The target is bacterial protein-N(pi)-phosphohistidine--D-fructose phosphotransferase.

Target sequence: MKKLVGVASCPAGIAHTYIAAETLIKFGKKNGYEVKIETNGAGGVENRLTRQDIQEAEAIIVAADTRVELERFRGRPVLFVSSSDAIHRGANVIQMIMDGKAEIYNP

Starting binder sequence: RRERFRRQRDFPVRFIRENPESARRILERFERNGLPERVEAAYAEDGDDPEAEFDYLMLIEARRAFQ

Computed backbone of the complex, before any changes:
């Protein structure tokens, strides 16, 4: 089974982070992915990605409007989107993954 | 009510209504982290704040979908 992982973090409000995570999970699963999303919201960090999660995933989705730990993604395909895109256009985010738009993260 | 604000909220509301399992998980995260009281307090303090209103709407819709 193909796997996606991601990080959702939105400072705008309380609900945004969790909606972003759920939309990515829903649309990823609809397209045959196993999906794990770390959230860093009002409740703190939940579902923190392990090194194994990152290594196993086909790509990493960063839907974070705040500072998150990005060094762990070095050398992996990463797609950066706004949390708003994840909330409102999650199907398009997954389509971008399937279209190969994630690029190797190498700052 | 401005059409632009309605469009910005239409998809998240529809997502919650159409995906009760997601709505339940969102509500559980809110409850687990003590967030419903914070959402309600922020809305009561400034109901015209778009973010407080959005948070409140999401809480109400998640509760409605869970029921």

Every structure and binding outcome here is a computed prediction, and none has been measured in an experiment.

Q: Phe15, in the binder's first helix, rests against target Glu22, Thr23 and Lys26. Does p.Phe15His make the binder bind better?

A: No, predicted binding is far worse, and no reliable bound structure emerges. The smaller, more polar histidine may be a poor cover for the carbon portions of these target side chains.

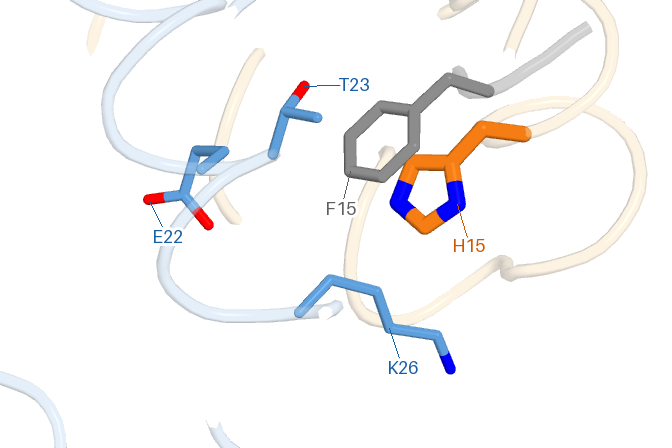
Binder p.Phe15His beside target Glu22, Thr23 and Lys26, with the old side chain gray, the new one orange and target residues blue. The close-ups each come from a single predicted structure, whose polar contacts are dashed; some don't hold up in repeat predictions, and the text doesn't count them.

Q: Binder Arg38, in the third helix, grazes target Ile14 and Ala42. With it and Phe15 replaced in p.Phe15Ile/p.Arg38Met, does binding go down?

A: Yes, predicted binding falls sharply, and the binder's placement is uncertain. Branched isoleucine may fit badly where a flat ring lay, but either replacement could be responsible.

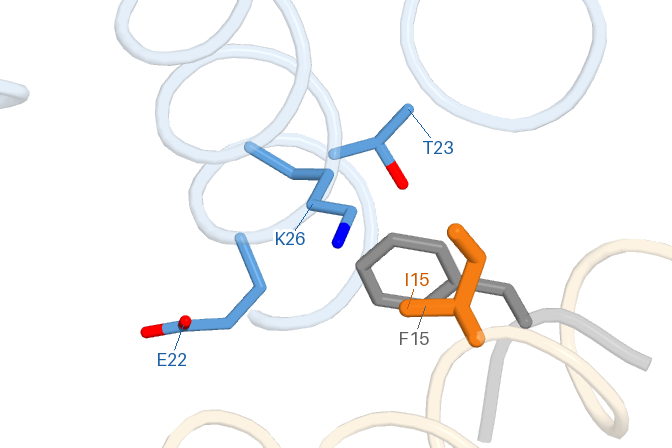
Binder p.Phe15Ile beside target Glu22, Thr23 and Lys26.

Q: Binder Ser22, in the second helix, hydrogen-bonds to target Glu22, while binder Leu35, in the third, touches target Ile14, Tyr18 and Ala42. Does p.Ser22Arg/p.Leu35His make the association less stable?

A: Yes, the modelled association is less stable. His35 touches target Ile14 and Gly43 and hydrogen-bonds to Tyr18. Arg22 bonds to target Thr23 but brings its positive charge near Lys26. That repulsion, along with contacts lost from the binder's first helix, may outweigh the new bonds.

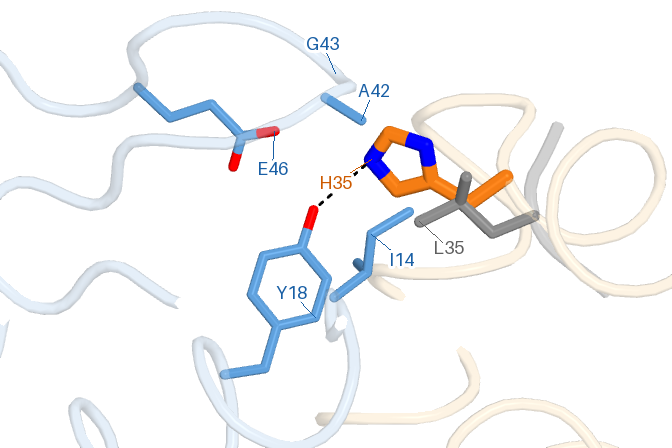
Binder p.Leu35His among target Ile14, Tyr18, Ala42, Gly43 and Glu46.

Q: Is p.Leu35Val, which shortens that same leucine beside target Ile14, Tyr18 and Ala42, an improvement?

A: No, predicted binding is about level, and the starting sequence remains the working design. Val35 reaches only target Ile14. Elsewhere the binder gains packing against target Ile19 and Thr39 and loses contacts at Phe27 and His88, changes that may offset each other.

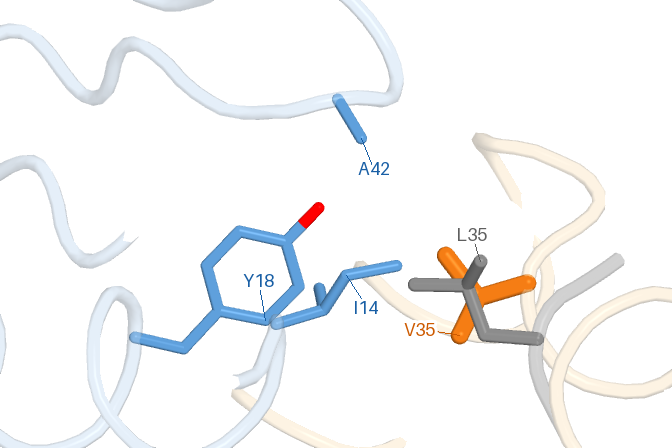
Binder p.Leu35Val beside target Ile14, Tyr18 and Ala42.

Q: Does p.Phe15Ser, removing the ring that covers target Glu22, Thr23 and Lys26, strengthen binding?

A: No, this candidate is predicted to bind worse. Ser15 hydrogen-bonds to target Lys26, but binder Asn19 loses its hold on that lysine. As with histidine and isoleucine, the likely difficulty is replacing phenylalanine's broad nonpolar face.

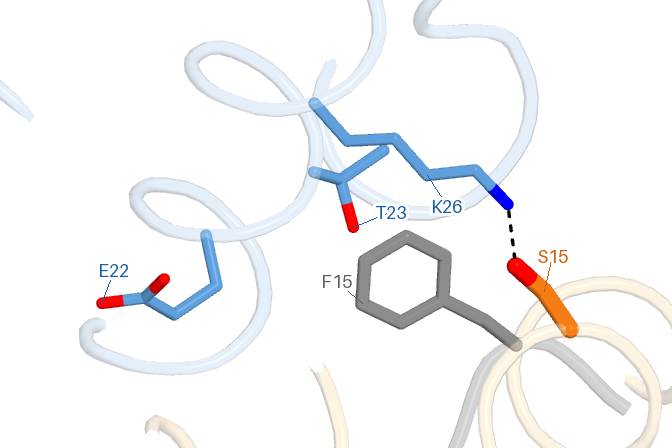
Binder p.Phe15Ser beside target Glu22, Thr23 and Lys26.

Q: Binder Ser22 sits against target Glu22 and hydrogen-bonds to it. Does binding drop after p.Ser22Asn?

A: Yes, the predicted drop is large. Asparagine can also donate hydrogen bonds, so its extra size or different geometry may be the trouble, though there is no dependable structure to confirm this.

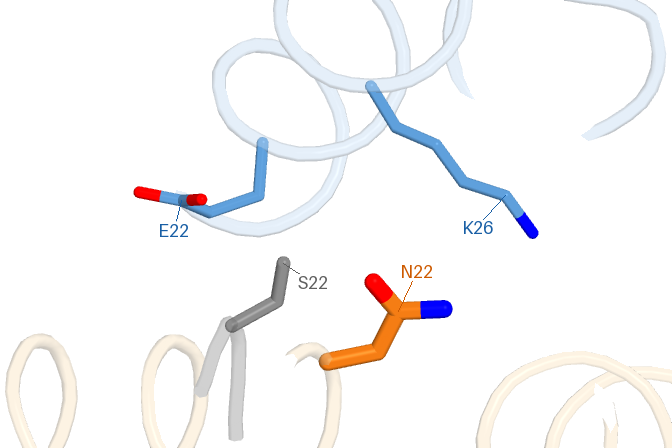
Binder p.Ser22Asn near target Glu22 and Lys26.

Q: Asn33, in the binder's second helix, touches target Gly43 and hydrogen-bonds to Glu46. Does p.Asn33Ser destabilize the complex?

A: Yes, computed stability declines. Ser33 only brushes target Gly43, and the bond to Glu46 is gone. Serine is probably too short to span the gap.

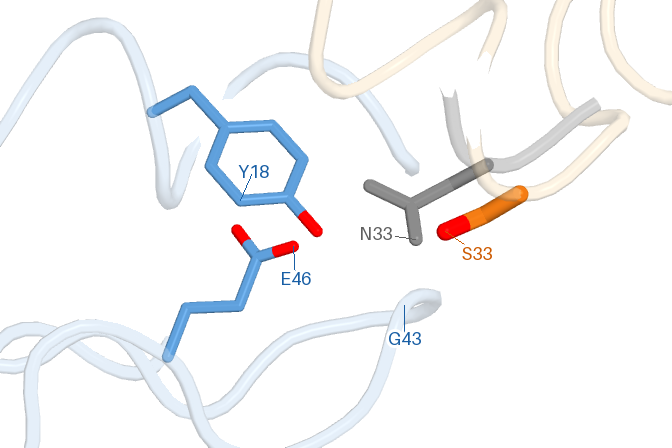
Binder p.Asn33Ser near target Tyr18, Gly43 and Glu46.

Q: Phe11, in the binder's first helix, lies against target Phe27 and His88. Does p.Phe11Ala improve binding?

A: No, predicted binding is much the same, and the replacement is not kept. Ala11 still touches target His88 but loses Phe27, suggesting that the binder's phenyl ring contributes little here.

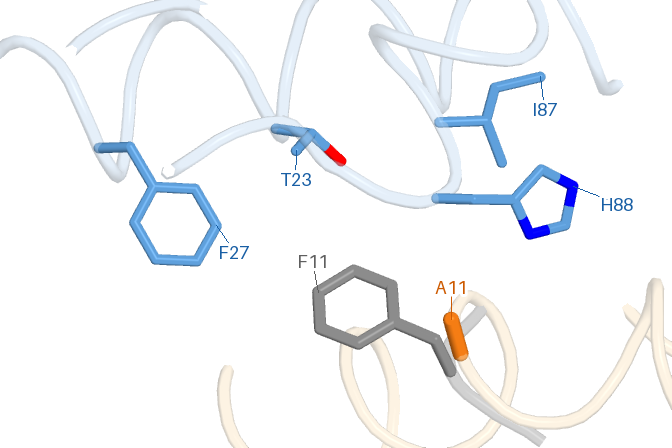
Binder p.Phe11Ala near target Thr23, Phe27, Ile87 and His88.

Q: Does p.Phe11Trp, enlarging the same side chain beside target Phe27 and His88, give tighter binding?

A: Yes, predicted binding rises greatly, and this becomes the working design. Trp11 contacts target Ile19, Ile87 and His88, so its double ring probably fills a nonpolar patch that phenylalanine and alanine cannot span. Binder Phe15 also gains contact with target Ile19, and binder Asn33 adds a hydrogen bond to target Tyr18, although a few first-helix contacts disappear.

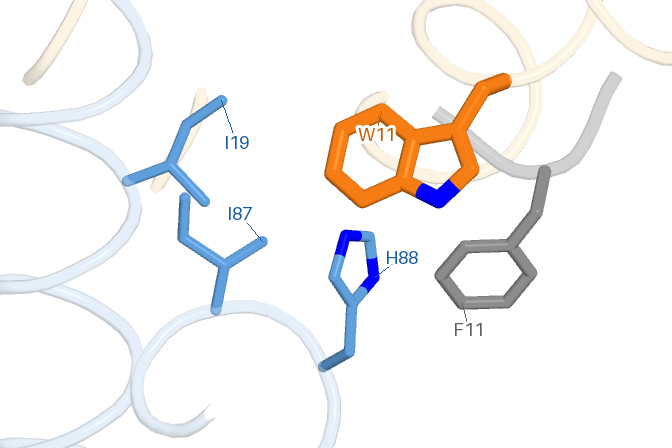
Binder p.Phe11Trp with target Ile19, Ile87 and His88, the old binder laid onto the new pose.

Q: Arg29, in the binder's second helix, lies against target Tyr18, hydrogen-bonds to Thr39 and forms a salt bridge with Glu46. Does binding go down with p.Arg29Tyr?

A: Yes, modelled binding goes down steeply. Tyr29 hydrogen-bonds to target Tyr18 and touches Glu46, but the salt bridge and the Thr39 bond vanish. Binder Phe30 and Asn33 lose contacts too. A stiff, neutral ring apparently cannot stand in for arginine's reach and charge.

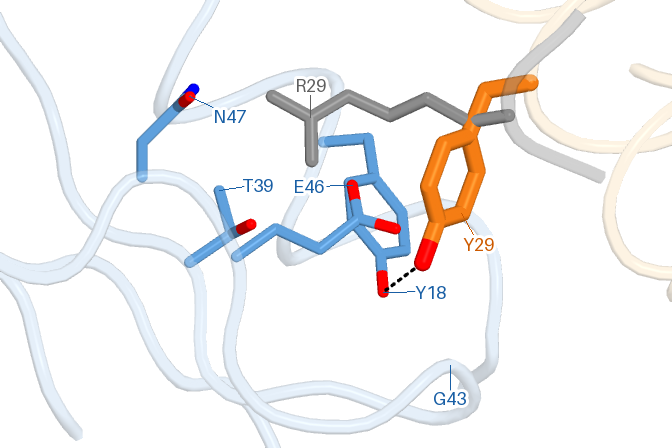
Binder p.Arg29Tyr among target Tyr18, Thr39, Gly43, Glu46 and Asn47.

Q: Binder Arg29 and Asn33 both engage target Tyr18 and Glu46. Does p.Arg29Tyr/p.Asn33Ser weaken the association?

A: Yes, it is predicted to be far weaker, with no trustworthy bound arrangement. Each replacement is unfavorable alone, and together they probably dismantle much of the polar network around target Glu46.

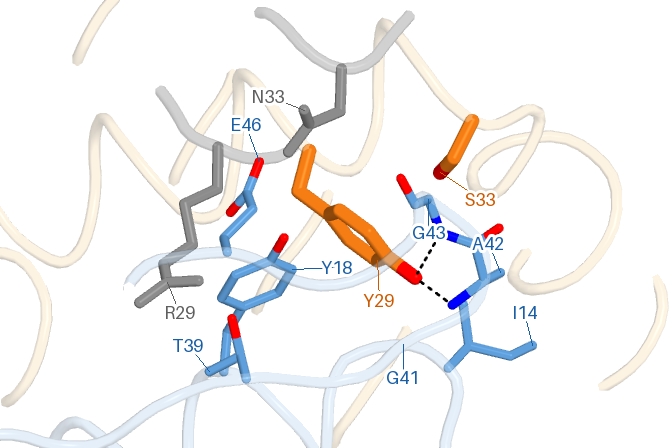
Binder p.Arg29Tyr/p.Asn33Ser among target residues including Tyr18, Thr39, Gly43 and Glu46.

Q: Binder Ser22 bonds to target Glu22, and binder Phe54, in the fourth helix, covers target Ala15, His16 and Ile19. Is p.Ser22Arg/p.Phe54Leu an improvement?

A: No, it is a large predicted regression. Arg22 forms a salt bridge with target Glu22, but Leu54 reaches only target His16. The lost aromatic packing may be costly, though arginine also appears in an earlier weaker candidate and could share the blame.

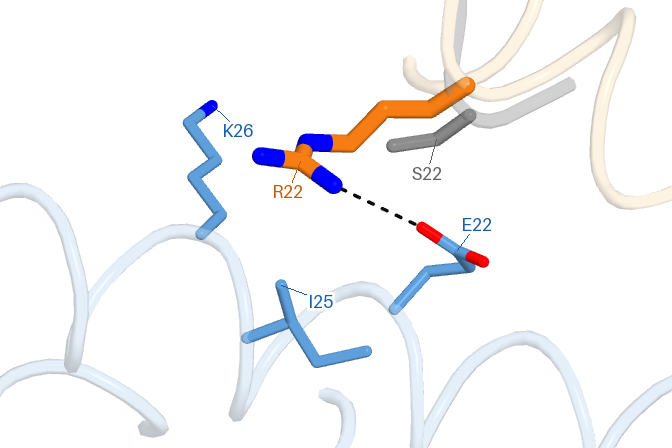
Binder p.Ser22Arg beside target Glu22, Ile25 and Lys26.

Q: In the working design, Leu35 touches target Tyr18, Ala42 and Gly43. Does p.Leu35Ala help binding?

A: No, expected binding is far worse. Ala35 touches only target Ile14, and binder Asn33 and Asp55 each lose some packing. Valine is tolerated in the starting design, so this position may need more nonpolar bulk than a methyl group supplies.

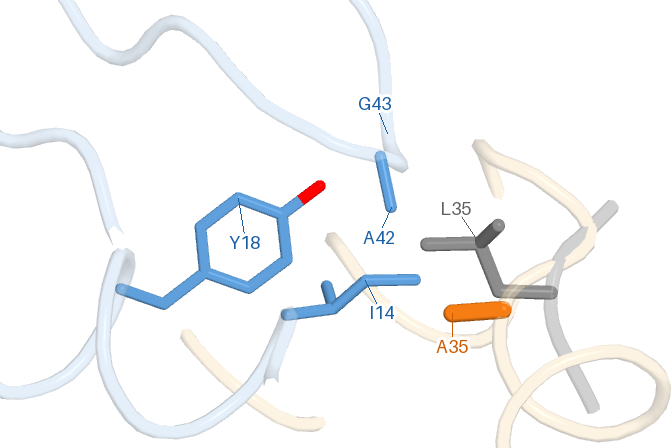
Binder p.Leu35Ala among target Ile14, Tyr18, Ala42 and Gly43.

Q: Asp55, in the binder's fourth helix, sits against target Gly13 and Ile14 and hydrogen-bonds to the backbone of Ile14 and Ala15. Does binding fall after p.Asp55Asn?

A: No, predicted binding rises instead, and the replacement joins Trp11 in the working design. Asn55 keeps the packing against target Ile14 and the bond to Ala15. No added contact explains the gain, but a neutral amide may be easier to shield from water than a charged carboxylate.

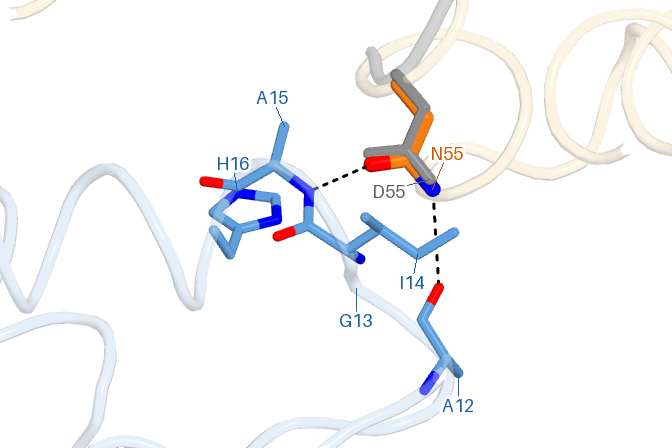
Binder p.Asp55Asn beside target Ala12, Gly13, Ile14, Ala15 and His16.

Q: Binder Arg32, in the second helix, forms a salt bridge with target Glu46, while binder Asn55 holds the backbone of target Ala15. Does p.Arg32Lys/p.Asn55Phe make the complex less stable?

A: Yes, predicted stability is far lower, and the binder cannot be placed with confidence. Lysine keeps the positive charge, whereas phenylalanine adds bulk and cannot make the hydrogen bond. That makes Phe55 the likelier cause, although neither is tested alone.

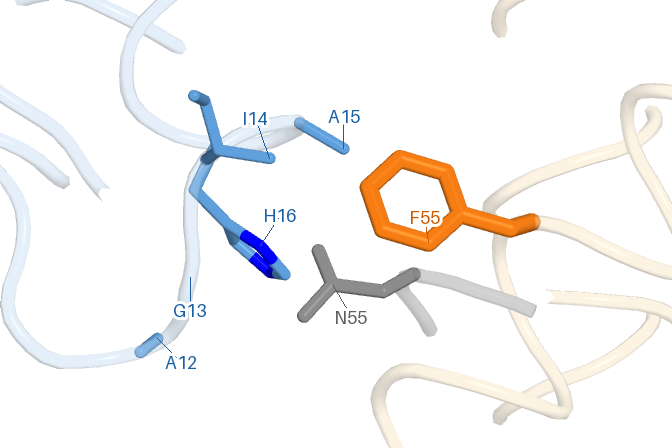
Binder p.Asn55Phe beside target Ala12, Gly13, Ile14, Ala15 and His16.

Q: Binder Pro12, in the first helix, and Gly47, in a loop, have no lasting contact with the target. Does p.Pro12Leu/p.Gly47Pro represent an improvement?

A: Yes, predicted binding improves, and both replacements enter the working design. The contacts hardly explain it: Leu12 just grazes target Ile19, binder Met58 loses its contact there, and Pro47 makes no steady contact. Removing proline from a helix or stiffening a loop could steady the binder's fold, but the two effects cannot be separated.

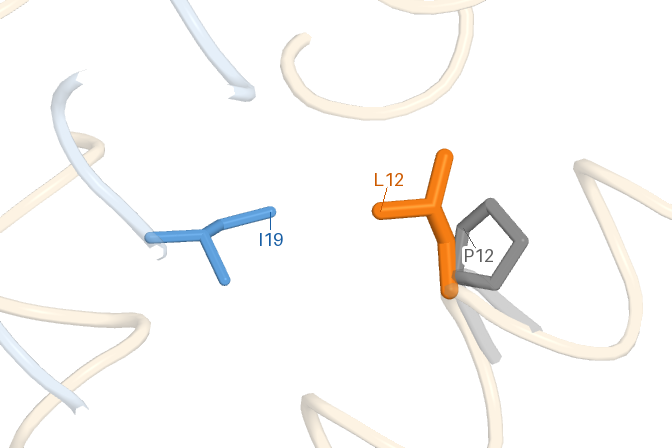
Binder p.Pro12Leu near target Ile19.

Q: Binder Ile26, in the second helix, nestles against target Tyr18, Ile19 and Glu22, and binder Arg32 pairs with target Glu46. Does binding decline with p.Ile26Trp/p.Arg32Asn?

A: Yes, computed binding declines greatly, leaving no reliable structure. Tryptophan may crowd a snug site, and asparagine cannot form the salt bridge. Either or both could matter.

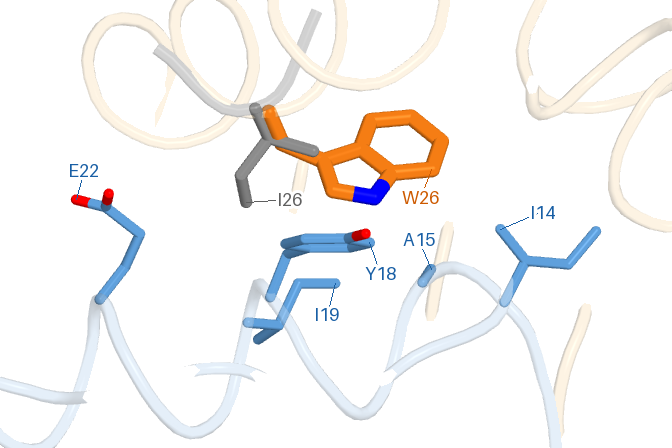
Binder p.Ile26Trp among target Ile14, Ala15, Tyr18, Ile19 and Glu22.

The best design overall carries p.Phe11Trp/p.Pro12Leu/p.Gly47Pro/p.Asp55Asn. Its interface is modelled with confidence, and it is predicted to bind far better than the starting binder.

Final binder sequence: RRERFRRQRDWLVRFIRENPESARRILERFERNGLPERVEAAYAEDPDDPEAEFNYLMLIEARRAFQ

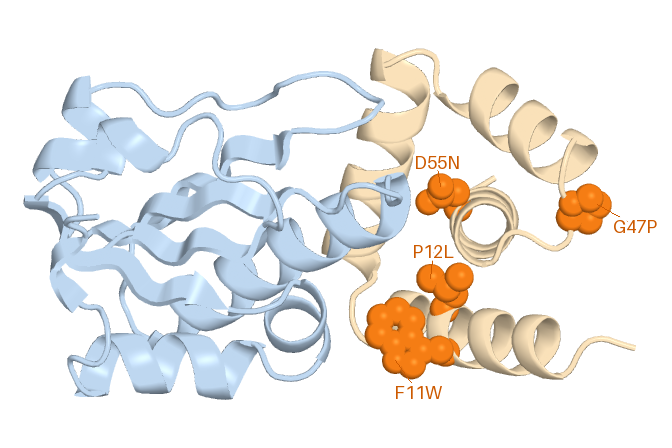
The whole final complex, with the target pale blue, the binder pale orange and side chains that differ from the start as orange spheres.

The predictions favor a binder that covers the target's Ile14, Ala15, Tyr18 and Ile19 with nonpolar side chains. On the binder, that means tryptophan at 11, which also reaches target Ile87 and His88, phenylalanine at 15, and a medium-sized hydrophobic residue at 35. Binder Ile26, Phe30, Phe54 and Met58 complete this surface, though none is tested alone.

Around that surface, the favored polar residues have the right reach and charge. Binder Ser22 and Arg25 meet target Glu22, and binder Arg29, Arg32 and Asn33 surround target Glu46. Neutral Asn55 bonds to the backbone of target Ile14 and Ala15 in the final model. Binder Leu12 and Pro47 are favored as a pair, perhaps for structural support.

The predictions argue against losing the binder's phenyl ring at 15, enlarging Ser22, trading Arg29 for tyrosine, shortening Asn33 to serine or cutting Leu35 to alanine. They also suggest caution with bulky rings at 26 and 55. Several weaker candidates gain a hydrogen bond or salt bridge, so a new bond should be weighed against the packing and bonds it displaces.